The binder covers a largely hydrophobic surface, formed by beta strands and their connecting loops, on a porin domain-containing protein from Acinetobacter. It is a helical minibinder of 69 residues. All structures and outcomes here are computer predictions of binding, not measurements.

Target sequence: MKYLGSSFILFSFMGLATQQALAADDWLSANAFTVTGNVTMATDYRFRGLSQTSNDPSVQGGLTLAHKSGFYVNLWASNVNLLPGNSIEADYYLGYQWKIDAKSTLDFQYINVNYPGVVKDYHPAFHEFGVIYSRNSTFKEGDNWTLSGYYSPEFAMKSGDEMYLNAAFSYPIYKTINLIGSVGYTKLDSVTKFQQAYGYGNTDHYMDYKVGLKTNIKGLDTELSWIDTDVKHGPKTTDGTVYFSIGKSF

Starting binder: MDELRRRFGGDPSEMLRAMMELLRDADDDDDPLDVLIEVAEDLAPKSPNGPTVRSMIRMLKRMAAELRA

Modelled complex:
């Protein structure tokens, strides 16, 4: 990090701040920590196929502090439009990533999802435990697939047990463009609990789907996808959409 | 009336076919980002959020121009 100052007093004080910033960076490197981040603009924030922004655009961001051991902490946030008094979702992750071999990883997560400012009558915050298996270059060099499972002992709106399963893939089809896809399955204990969590629905489960194109060029991540669910007669937030996003990692 | 058109403006298989056709027509000299932009431009008018998609396409074009400069 570099400071630009125009005063000798500021220069001397900025020198000390620069030394403290460099010492913090040196401490992180000496202890094998990595800090990464990302910012994404999207036409919609879809969580397991469901719009969290009432089909409106989203700006999302995250920061990760990772240690060489595989432990990490991640902070993530987005604008949302779900409940009165609230306009932001803010999450944190505590996780451990195990690189089983050159192509395969297993990631264990604790996820805490929060909605600051929501009116006290609502309890949308929840936490989950997740396990993600990922493998690279199975059918073609540069491909990837994942299988994941998540469990919450008390899901959003105090809706009891919730389970989520997902399978996803990424497959190189043209230069840096990958074909991507996924299918997910969400299950709660009953129709009543499902309605408690979502405010709609006549089943205790639903499927979500994605198919699309993704490319990364010089750190610019771009995605164009179709996202949909099998929720019948749900609000527009359950309807299929063209999803377009532009993100940058740093 | 066409329920599929009202819900999506088409089904996922139509979208996938359109994507694959545009990718088949891509030249070896084409920039991958321009190919993606062309696919997005073809799909935007078929979606209820088309104006938002077009706005983001314009933003991506400006960002791409800056990366190429």
């Amino acid at each position: 990090m570099k400071y630009l100052g125009s005063s000798f007093i500021l220069f001397s004080f900025m020198g000390l701040a620069t030394q403290q910033a460099l010492a913090a960076d040196d401490w992180l490197s000496a202890n094998a920590f990595t800090v990464t981040g990302n910012v994404t603009m999207a036409t919609d924030y879809r969580f397991r196929g469901l719009s969290q922004t009432s089909n409106d655009p989203s700006v999302q961001g995250g920061l990760t502090l990772a240690h060489k051991s595989g432990f990490y902490v991640n902070l993530w946030a987005s604008n949302v439009n779900l409940l009165p008094g609230n306009s932001i979702e803010a999450d944190y992750y505590l996780g451990y990533q195990w690189k089983i071999d050159a192509k395969s990883t297993l990631d264990f997560q604790y996820i805490n999802v929060n909605y600051p400012g929501v009116v006290k009558d609502y309890h949308p915050a929840f936490h989950e435990f997740g396990v993600i298996y990922s493998r690279n270059s199975t059918f073609k060099e540069g491909d990837n697939w994942t299988l994941s499972g998540y469990y919450s002992p008390e899901f959003a709106m105090k809706s009891g047990d919730e389970m989520y399963l997902n399978a996803a893939f990424s497959y190189p089809i043209y230069k840096t463009i990958n074909l991507i896809g996924s299918v997910g399955y969400t299950k709660l204990d009953s129709v009543t609990k499902f309605q408690q969590a979502y405010g709609y629905g006549n089943t205790d489960h639903y499927m979500d789907y994605k198919v699309g194109l993704k490319t990364n060029i010089k750190g610019l991540d771009t995605e164009l996808s179709w996202i949909d669910t099998d929720v019948k007669h749900g609000p527009k937030t359950t309807d299929g959409t063209v999803y377009f996003s532009i993100g940058k990692s740093f | 009336m066409d329920e599929l058109r009202r819900r999506f403006g088409g089904d996922p298989s139509e979208m996938l076919r359109a994507m694959m056709e545009l990718l088949r027509d891509a030249d070896d000299d084409d920039d991958p980002l321009d190919v993606l932009i062309e696919v997005a431009e073809d799909l935007a008018p078929k979606s209820p959020n088309g104006p938002t998609v077009r706005s983001m396409i314009r933003m991506l074009k400006r960002m791409a121009a800056e990366l190429r400069a």

At the start, binder helices 2 and 3 lie over target residues including Tyr174, Leu213, Leu224 and Trp226, while helix 4 covers Met41, Phe244 and Ile246. Every substitution is in the binder, and each mutant is built on and compared with the incumbent, the best design so far.

What does p.Leu43Ala/p.Thr52Lys/p.Met59Ile do to the starting design?

Result: It is expected to hurt. In the incumbent, Leu43 touches target Leu224, Thr52 touches target Thr43, and Met59 meets target Met41 and Ile246. The mutant has no reliable docked arrangement, so the blame cannot be divided.

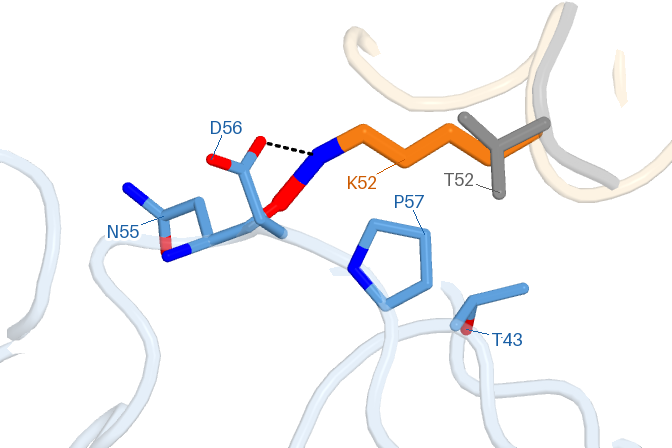
Position 52 changes from Thr (gray) to Lys (orange) near target Thr43, Asn55, Asp56 and Pro57 (blue). Throughout, dashed lines are the polar contacts of just the one model drawn; some don't hold up in repeat predictions, and the text doesn't count them.

What about p.Thr52Lys alone?

Result: This too is expected to hurt, again leaving the binder's placement uncertain. A long, charged lysine probably fits poorly where the compact threonine of helix 4 rests on target Thr43.

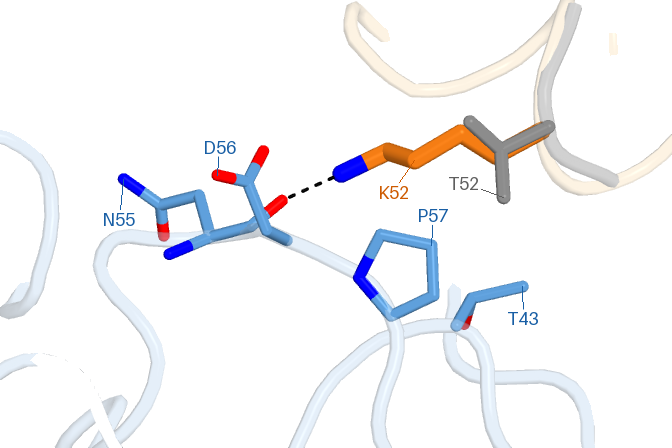
The p.Thr52Lys substitution is shown with target Thr43, Asn55, Asp56 and Pro57.

How does p.Asp11Gly/p.Val53Ile fare?

Result: The pair is expected to help and becomes the incumbent. Val53 in helix 4 only grazed the target, whereas the larger Ile53 packs against target Val242 and Phe244, plausibly filling a hydrophobic gap. Loop residue 11, previously without a stable contact, now brushes target Trp226. Binder Arg7 gains a hydrogen bond to the target's Val231 backbone, while binder Asn49 loses one to target Thr241. Neither substitution is tested alone.

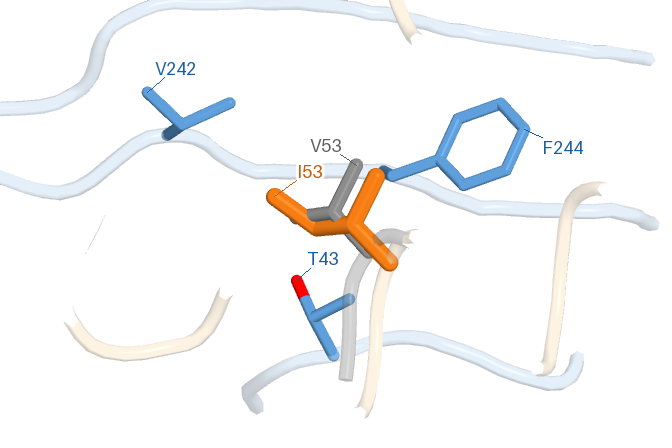
The p.Val53Ile substitution is shown with target Thr43, Val242 and Phe244.

How does p.Thr52Lys behave in this new background?

Result: It is expected to hurt badly. Threonine's contact with target Thr43 gives way to no dependable binding arrangement, so the neighboring Ile53 does not make lysine acceptable.

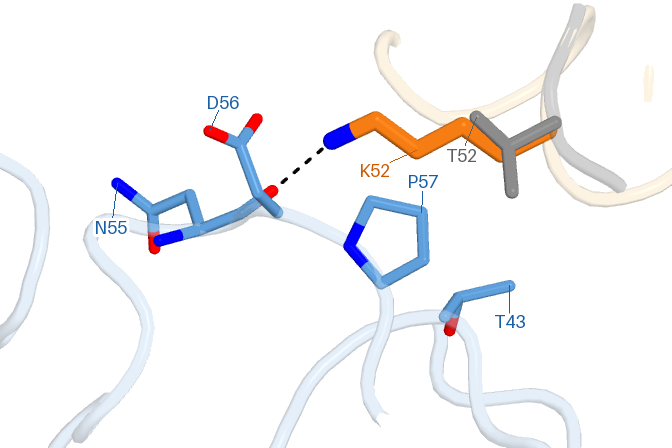
Target Thr43, Asn55, Asp56 and Pro57 are drawn around p.Thr52Lys.

What follows from p.Arg7Ala/p.Phe8Tyr/p.Ile57Asn?

Result: The trio is expected to hurt greatly, and the mutant cannot be placed with confidence. In helix 1, Arg7 hydrogen-bonded to the backbone of target Asp230 and Val231, and Phe8 lay against target Trp226 and Asp228. Ile57 covered target Phe244. Removing a hydrogen-bond donor and making hydrophobic contacts more polar could each contribute.

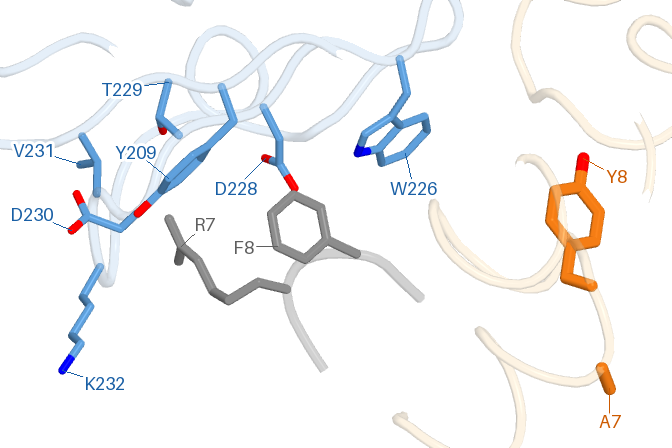
The p.Arg7Ala/p.Phe8Tyr substitutions, with the mutant overlaid on the earlier pose, appear near target Trp226, Asp228, Asp230 and Val231.

What is the effect of p.Phe8Tyr/p.Asp30Glu?

Result: These substitutions are expected to hurt. Tyr8 does not hold phenylalanine's contacts with target Trp226 and Asp228. In the loop, Glu30 keeps the backbone hydrogen bond to target Lys175 but drops the one to Tyr174. Binder Arg7 also loses its bond to target Val231, so several weakened anchors may share the cost.

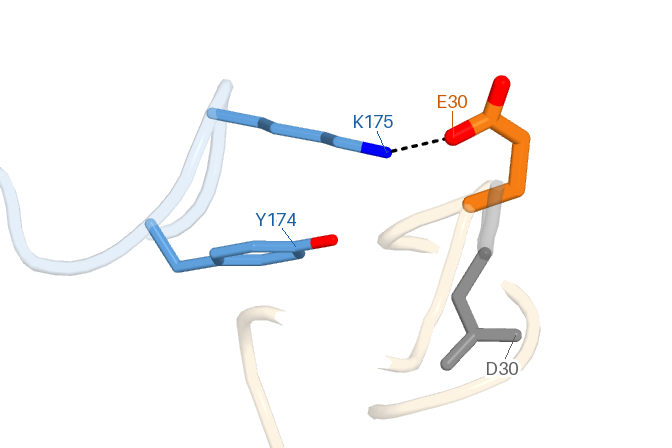
The p.Asp30Glu substitution is shown with target Tyr174 and Lys175.

How does p.Glu3Gln/p.Ala40Arg compare?

Result: It is expected to hurt severely, with no trustworthy complex emerging. Glu3 had no lasting target contact, but Ala40 in helix 3 sat against target Leu224. A bulky, charged arginine in that hydrophobic spot is the likelier culprit.

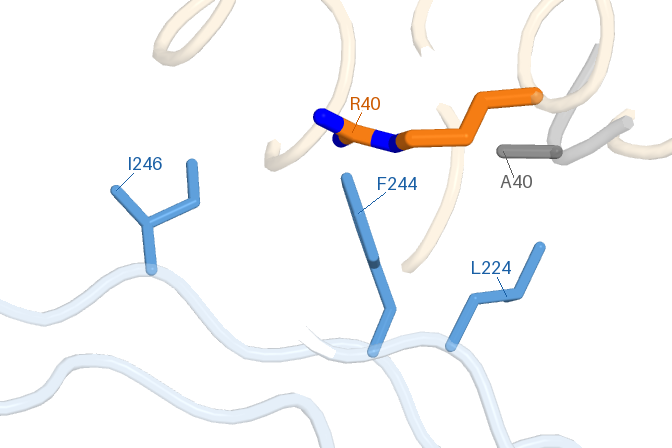
With the mutant overlaid on the earlier pose, p.Ala40Arg appears beside target Leu224, Phe244 and Ile246.

What happens with p.Glu21Asp/p.Thr52Lys/p.Met63Glu?

Result: This mutant is expected to hurt binding heavily, and its position is unresolved. Glu21 made no regular target contact, Thr52 touched target Thr43, and Met63 lay on target Leu220 and Ile246. Lys52 is damaging alone, so little can be inferred about the other two.

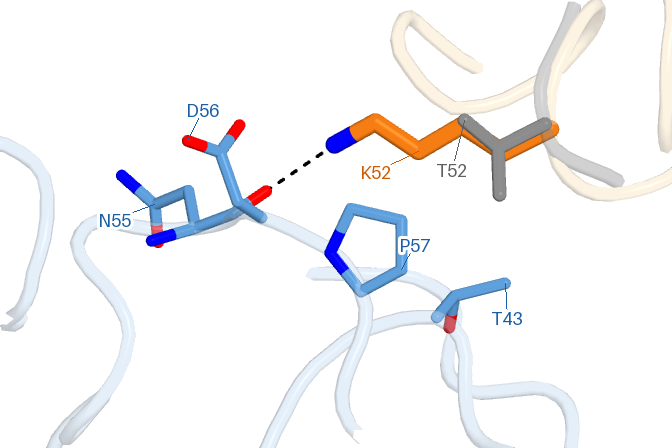
The p.Thr52Lys substitution appears near target Thr43, Asn55, Asp56 and Pro57.

What does p.Glu3Pro/p.Leu33Gln bring?

Result: It is expected to hurt. Position 3 stays clear of the target. Leu33 skimmed target Thr215, Ile217 and Thr222, and Gln33 settles against Ile217, while binder Leu43 loses target Leu224. A polar amide may suit this patch poorly, or proline may disturb helix 1.

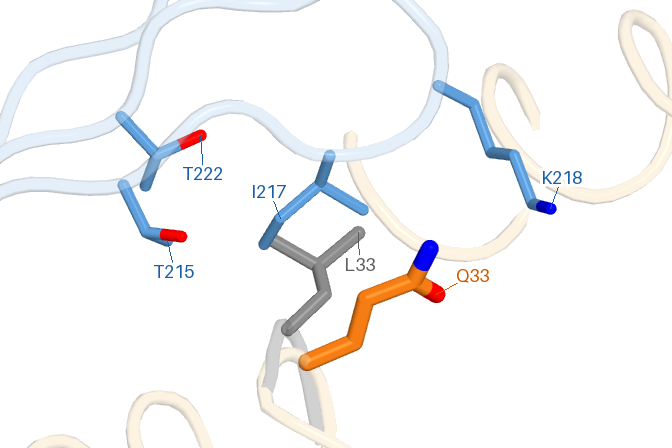
The p.Leu33Gln substitution is shown with target Thr215, Ile217, Lys218 and Thr222.

What does p.Ser47Ala do?

Result: It is expected to help greatly, and this mutant takes over as incumbent. Both side chains at this loop position touch target Val242, and shedding the hydroxyl plausibly gives a better match to that nonpolar neighbor. Elsewhere, binder Asp2 moves against target Asp239 and near Asp228, despite their like charges. Binder Arg7 loses its bond to target Val231, and binder Met63 leaves target Leu220. These shifts do not explain the size of the gain.

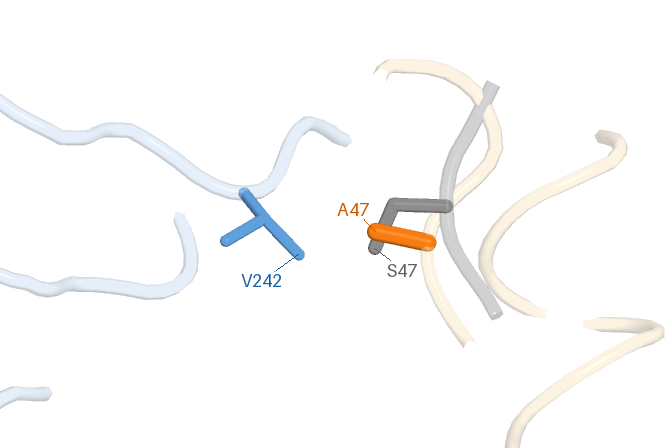
The p.Ser47Ala substitution is shown with target Val242.

How does p.Phe8Asn/p.Leu67Phe perform?

Result: The combination is expected to hurt considerably. Asn8 gives up phenylalanine's contact with target Trp226, which binder Leu4 also loses, and binder Asp2 loses a hydrogen bond to the target's Gly240 backbone. Phe67 keeps leucine's contact with target Leu220. The pattern suggests that helix 1 loosens, although Phe67 may contribute to the decline.

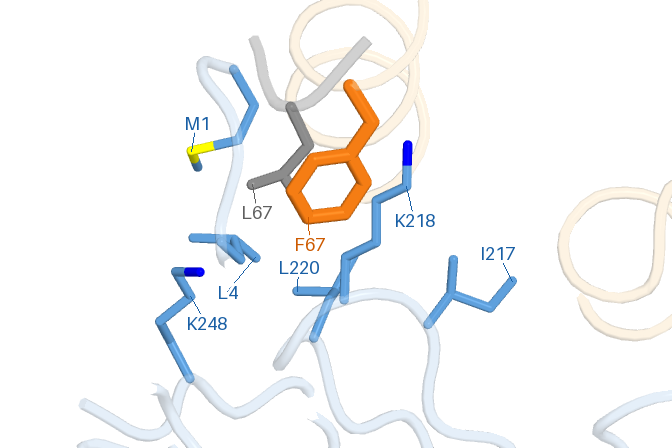
The p.Leu67Phe substitution is shown with target residues including Ile217, Lys218, Leu220 and Lys248.

What comes of p.Leu43Ala/p.Thr52Lys/p.Met56Leu?

Result: It is expected to hurt sharply, and no convincing complex forms. The substitutions alter contacts with target Leu224 (from Leu43), target Thr43 (from Thr52), and the target patch spanning Met41 to Thr43 and Phe244 to Ile246 (from Met56). The presence of Lys52 obscures any effect of the others.

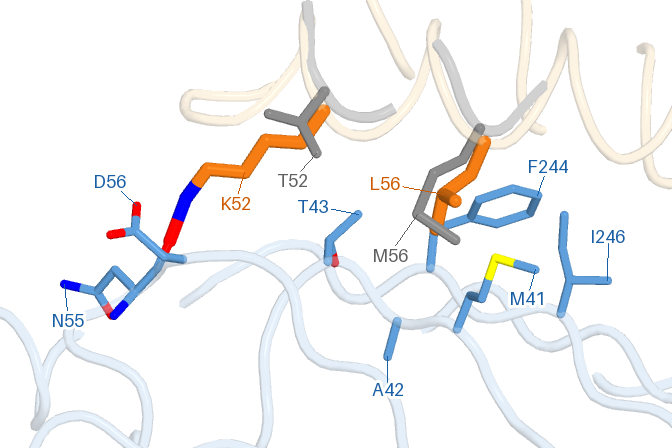
The p.Met56Leu/p.Thr52Lys substitutions are shown with target residues including Met41, Thr43, Phe244 and Ile246.

What about p.Asp27Leu/p.Asp29Arg/p.Pro32Glu?

Result: This set is expected to hurt substantially, leaving the docking uncertain. Asp27 made a backbone hydrogen bond to target Tyr174, Asp29 grazed target Lys175, and Pro32 nestled against target Lys175, Ile177 and Ile217. The changes may reshape the loop leading into helix 3 and put charge against hydrophobic side chains.

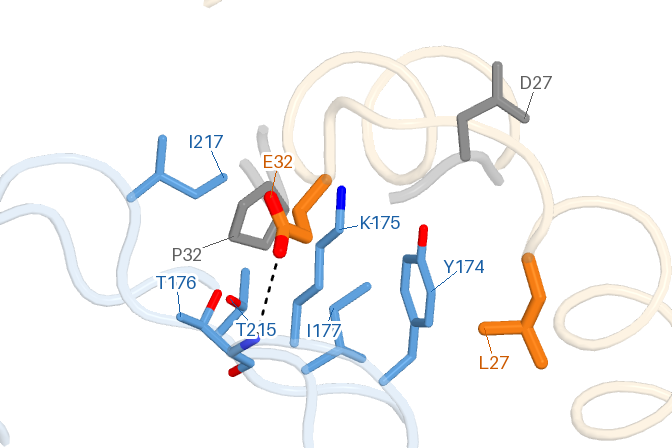
The p.Pro32Glu/p.Asp27Leu substitutions are shown with target residues including Tyr174, Lys175, Ile177 and Ile217.

How does p.Leu36Met/p.Lys46Arg/p.Met63Glu fare?

Result: It is expected to help substantially and becomes the incumbent. In helix 3, flexible Met36 keeps leucine's contacts with target Leu213 and Thr222 and also reaches Ile177 and Glu223. Glu63 trades methionine's contact with target Ile246 for one with Leu220 and a salt bridge to Lys248. Position 46 has no persistent contact before or after. Binder Leu33 and Leu60 also gain packing. Broader coverage and charge pairing are both plausible reasons, but neither is isolated.

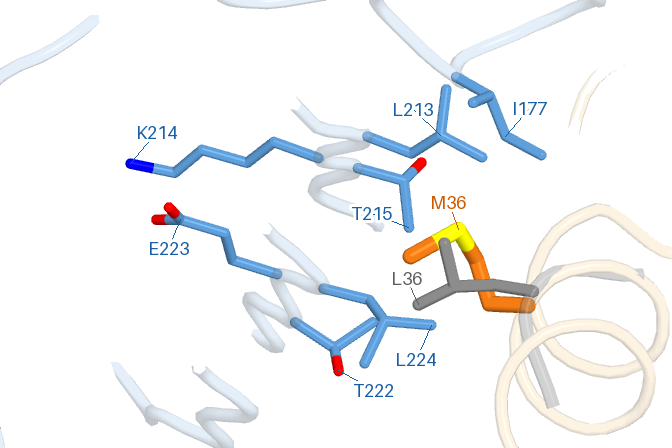
The p.Leu36Met substitution is shown with target residues including Ile177, Leu213, Thr222 and Glu223.

What is the effect of p.Ala47Phe/p.Leu67Met?

Result: The pair is expected to hurt markedly. Phe47 still touches target Val242, and Met67 adds target Ile217 to leucine's contacts with Lys218 and Leu220. Binder Asp2 moves away from target Asp228 and Asp239. The contacts offer no clear explanation, though phenylalanine may be too large for alanine's place.

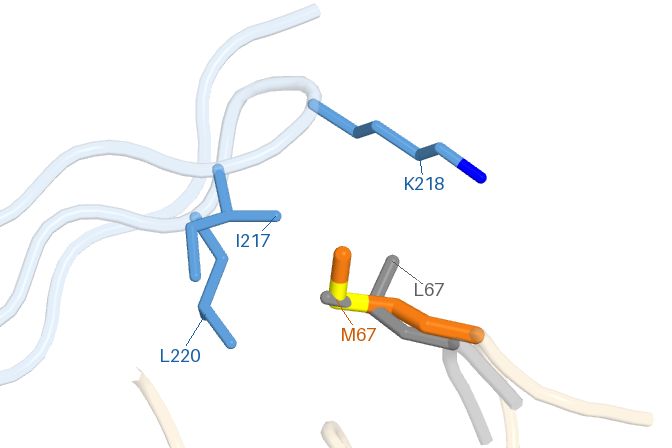
The p.Leu67Met substitution is shown with target Ile217, Lys218 and Leu220.

What does p.Met56Phe do by itself?

Result: It is expected to hurt a great deal. Phe56 retains methionine's contacts with target Met41, Ala42, Thr43, Phe244 and Ile246 but loses Ser245. Binder Met15 and Ala40 gain packing, while binder Asp2 leaves target Asp239. A rigid ring probably follows this surface less well than a flexible chain and shifts the binder.

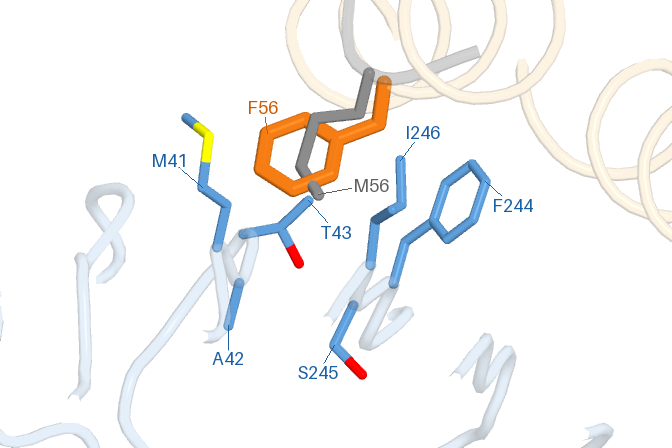
The p.Met56Phe substitution is shown with target Met41, Ala42, Thr43, Phe244, Ser245 and Ile246.

What happens with p.Ala26Glu/p.Pro32Lys/p.Met56Lys?

Result: It is expected to hurt badly, with no credible placement on the target. Ala26 rested on target Tyr174, Pro32 on target Lys175, Ile177 and Ile217, and Met56 on the patch around target Phe244. Each substitution puts charge at a packing site, and any could be responsible.

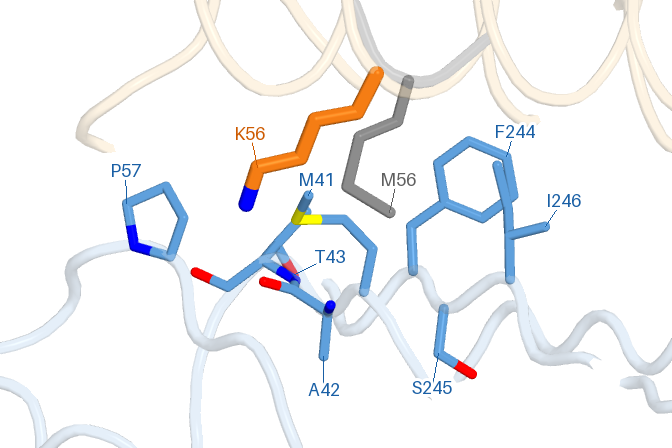
With the mutant overlaid on the earlier pose, p.Met56Lys appears among target residues including Met41, Thr43, Phe244 and Ile246.

The overall best design carries p.Asp11Gly/p.Leu36Met/p.Lys46Arg/p.Ser47Ala/p.Val53Ile/p.Met63Glu. It is predicted to bind far better than the start, with a confidently modelled interface.

Final binder: MDELRRRFGGGPSEMLRAMMELLRDADDDDDPLDVMIEVAEDLAPRAPNGPTIRSMIRMLKREAAELRA

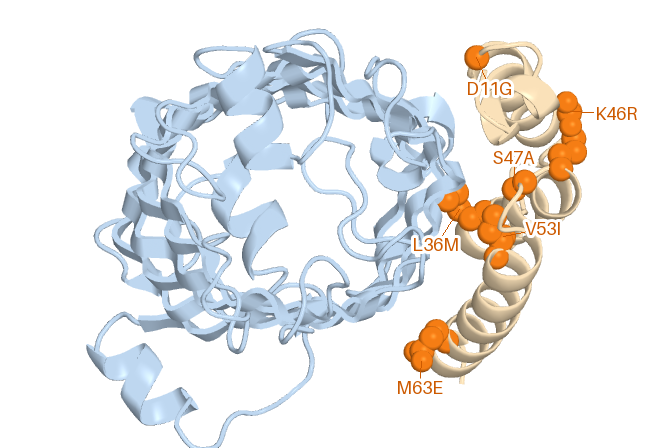
The whole final complex shows the target in pale blue, the binder in pale orange, and side chains that differ from the start as orange spheres.

For this target, the predictions favor close hydrophobic packing across the strands, with polar contacts at the edges. On the binder, that means small, nonpolar Ala47 against target Val242, compact Thr52 against target Thr43, and flexible Met56 across target Met41, Phe244 and Ile246. Less certainly, because they are tested only in combination, they favor Ile53 on target Val242 and Phe244, Met36 over target Ile177 and Leu213, Glu63 beside target Lys248, and Phe8 on target Trp226. They also favor preserving the binder loop from Ala26 to Pro32, which holds target Tyr174 and Lys175. The clearest things to avoid are lysine at binder position 52 and phenylalanine at 56. Charge at 32 or 40, polar replacements at 8 and bulk at 47 also appear only in mutants predicted to bind less well.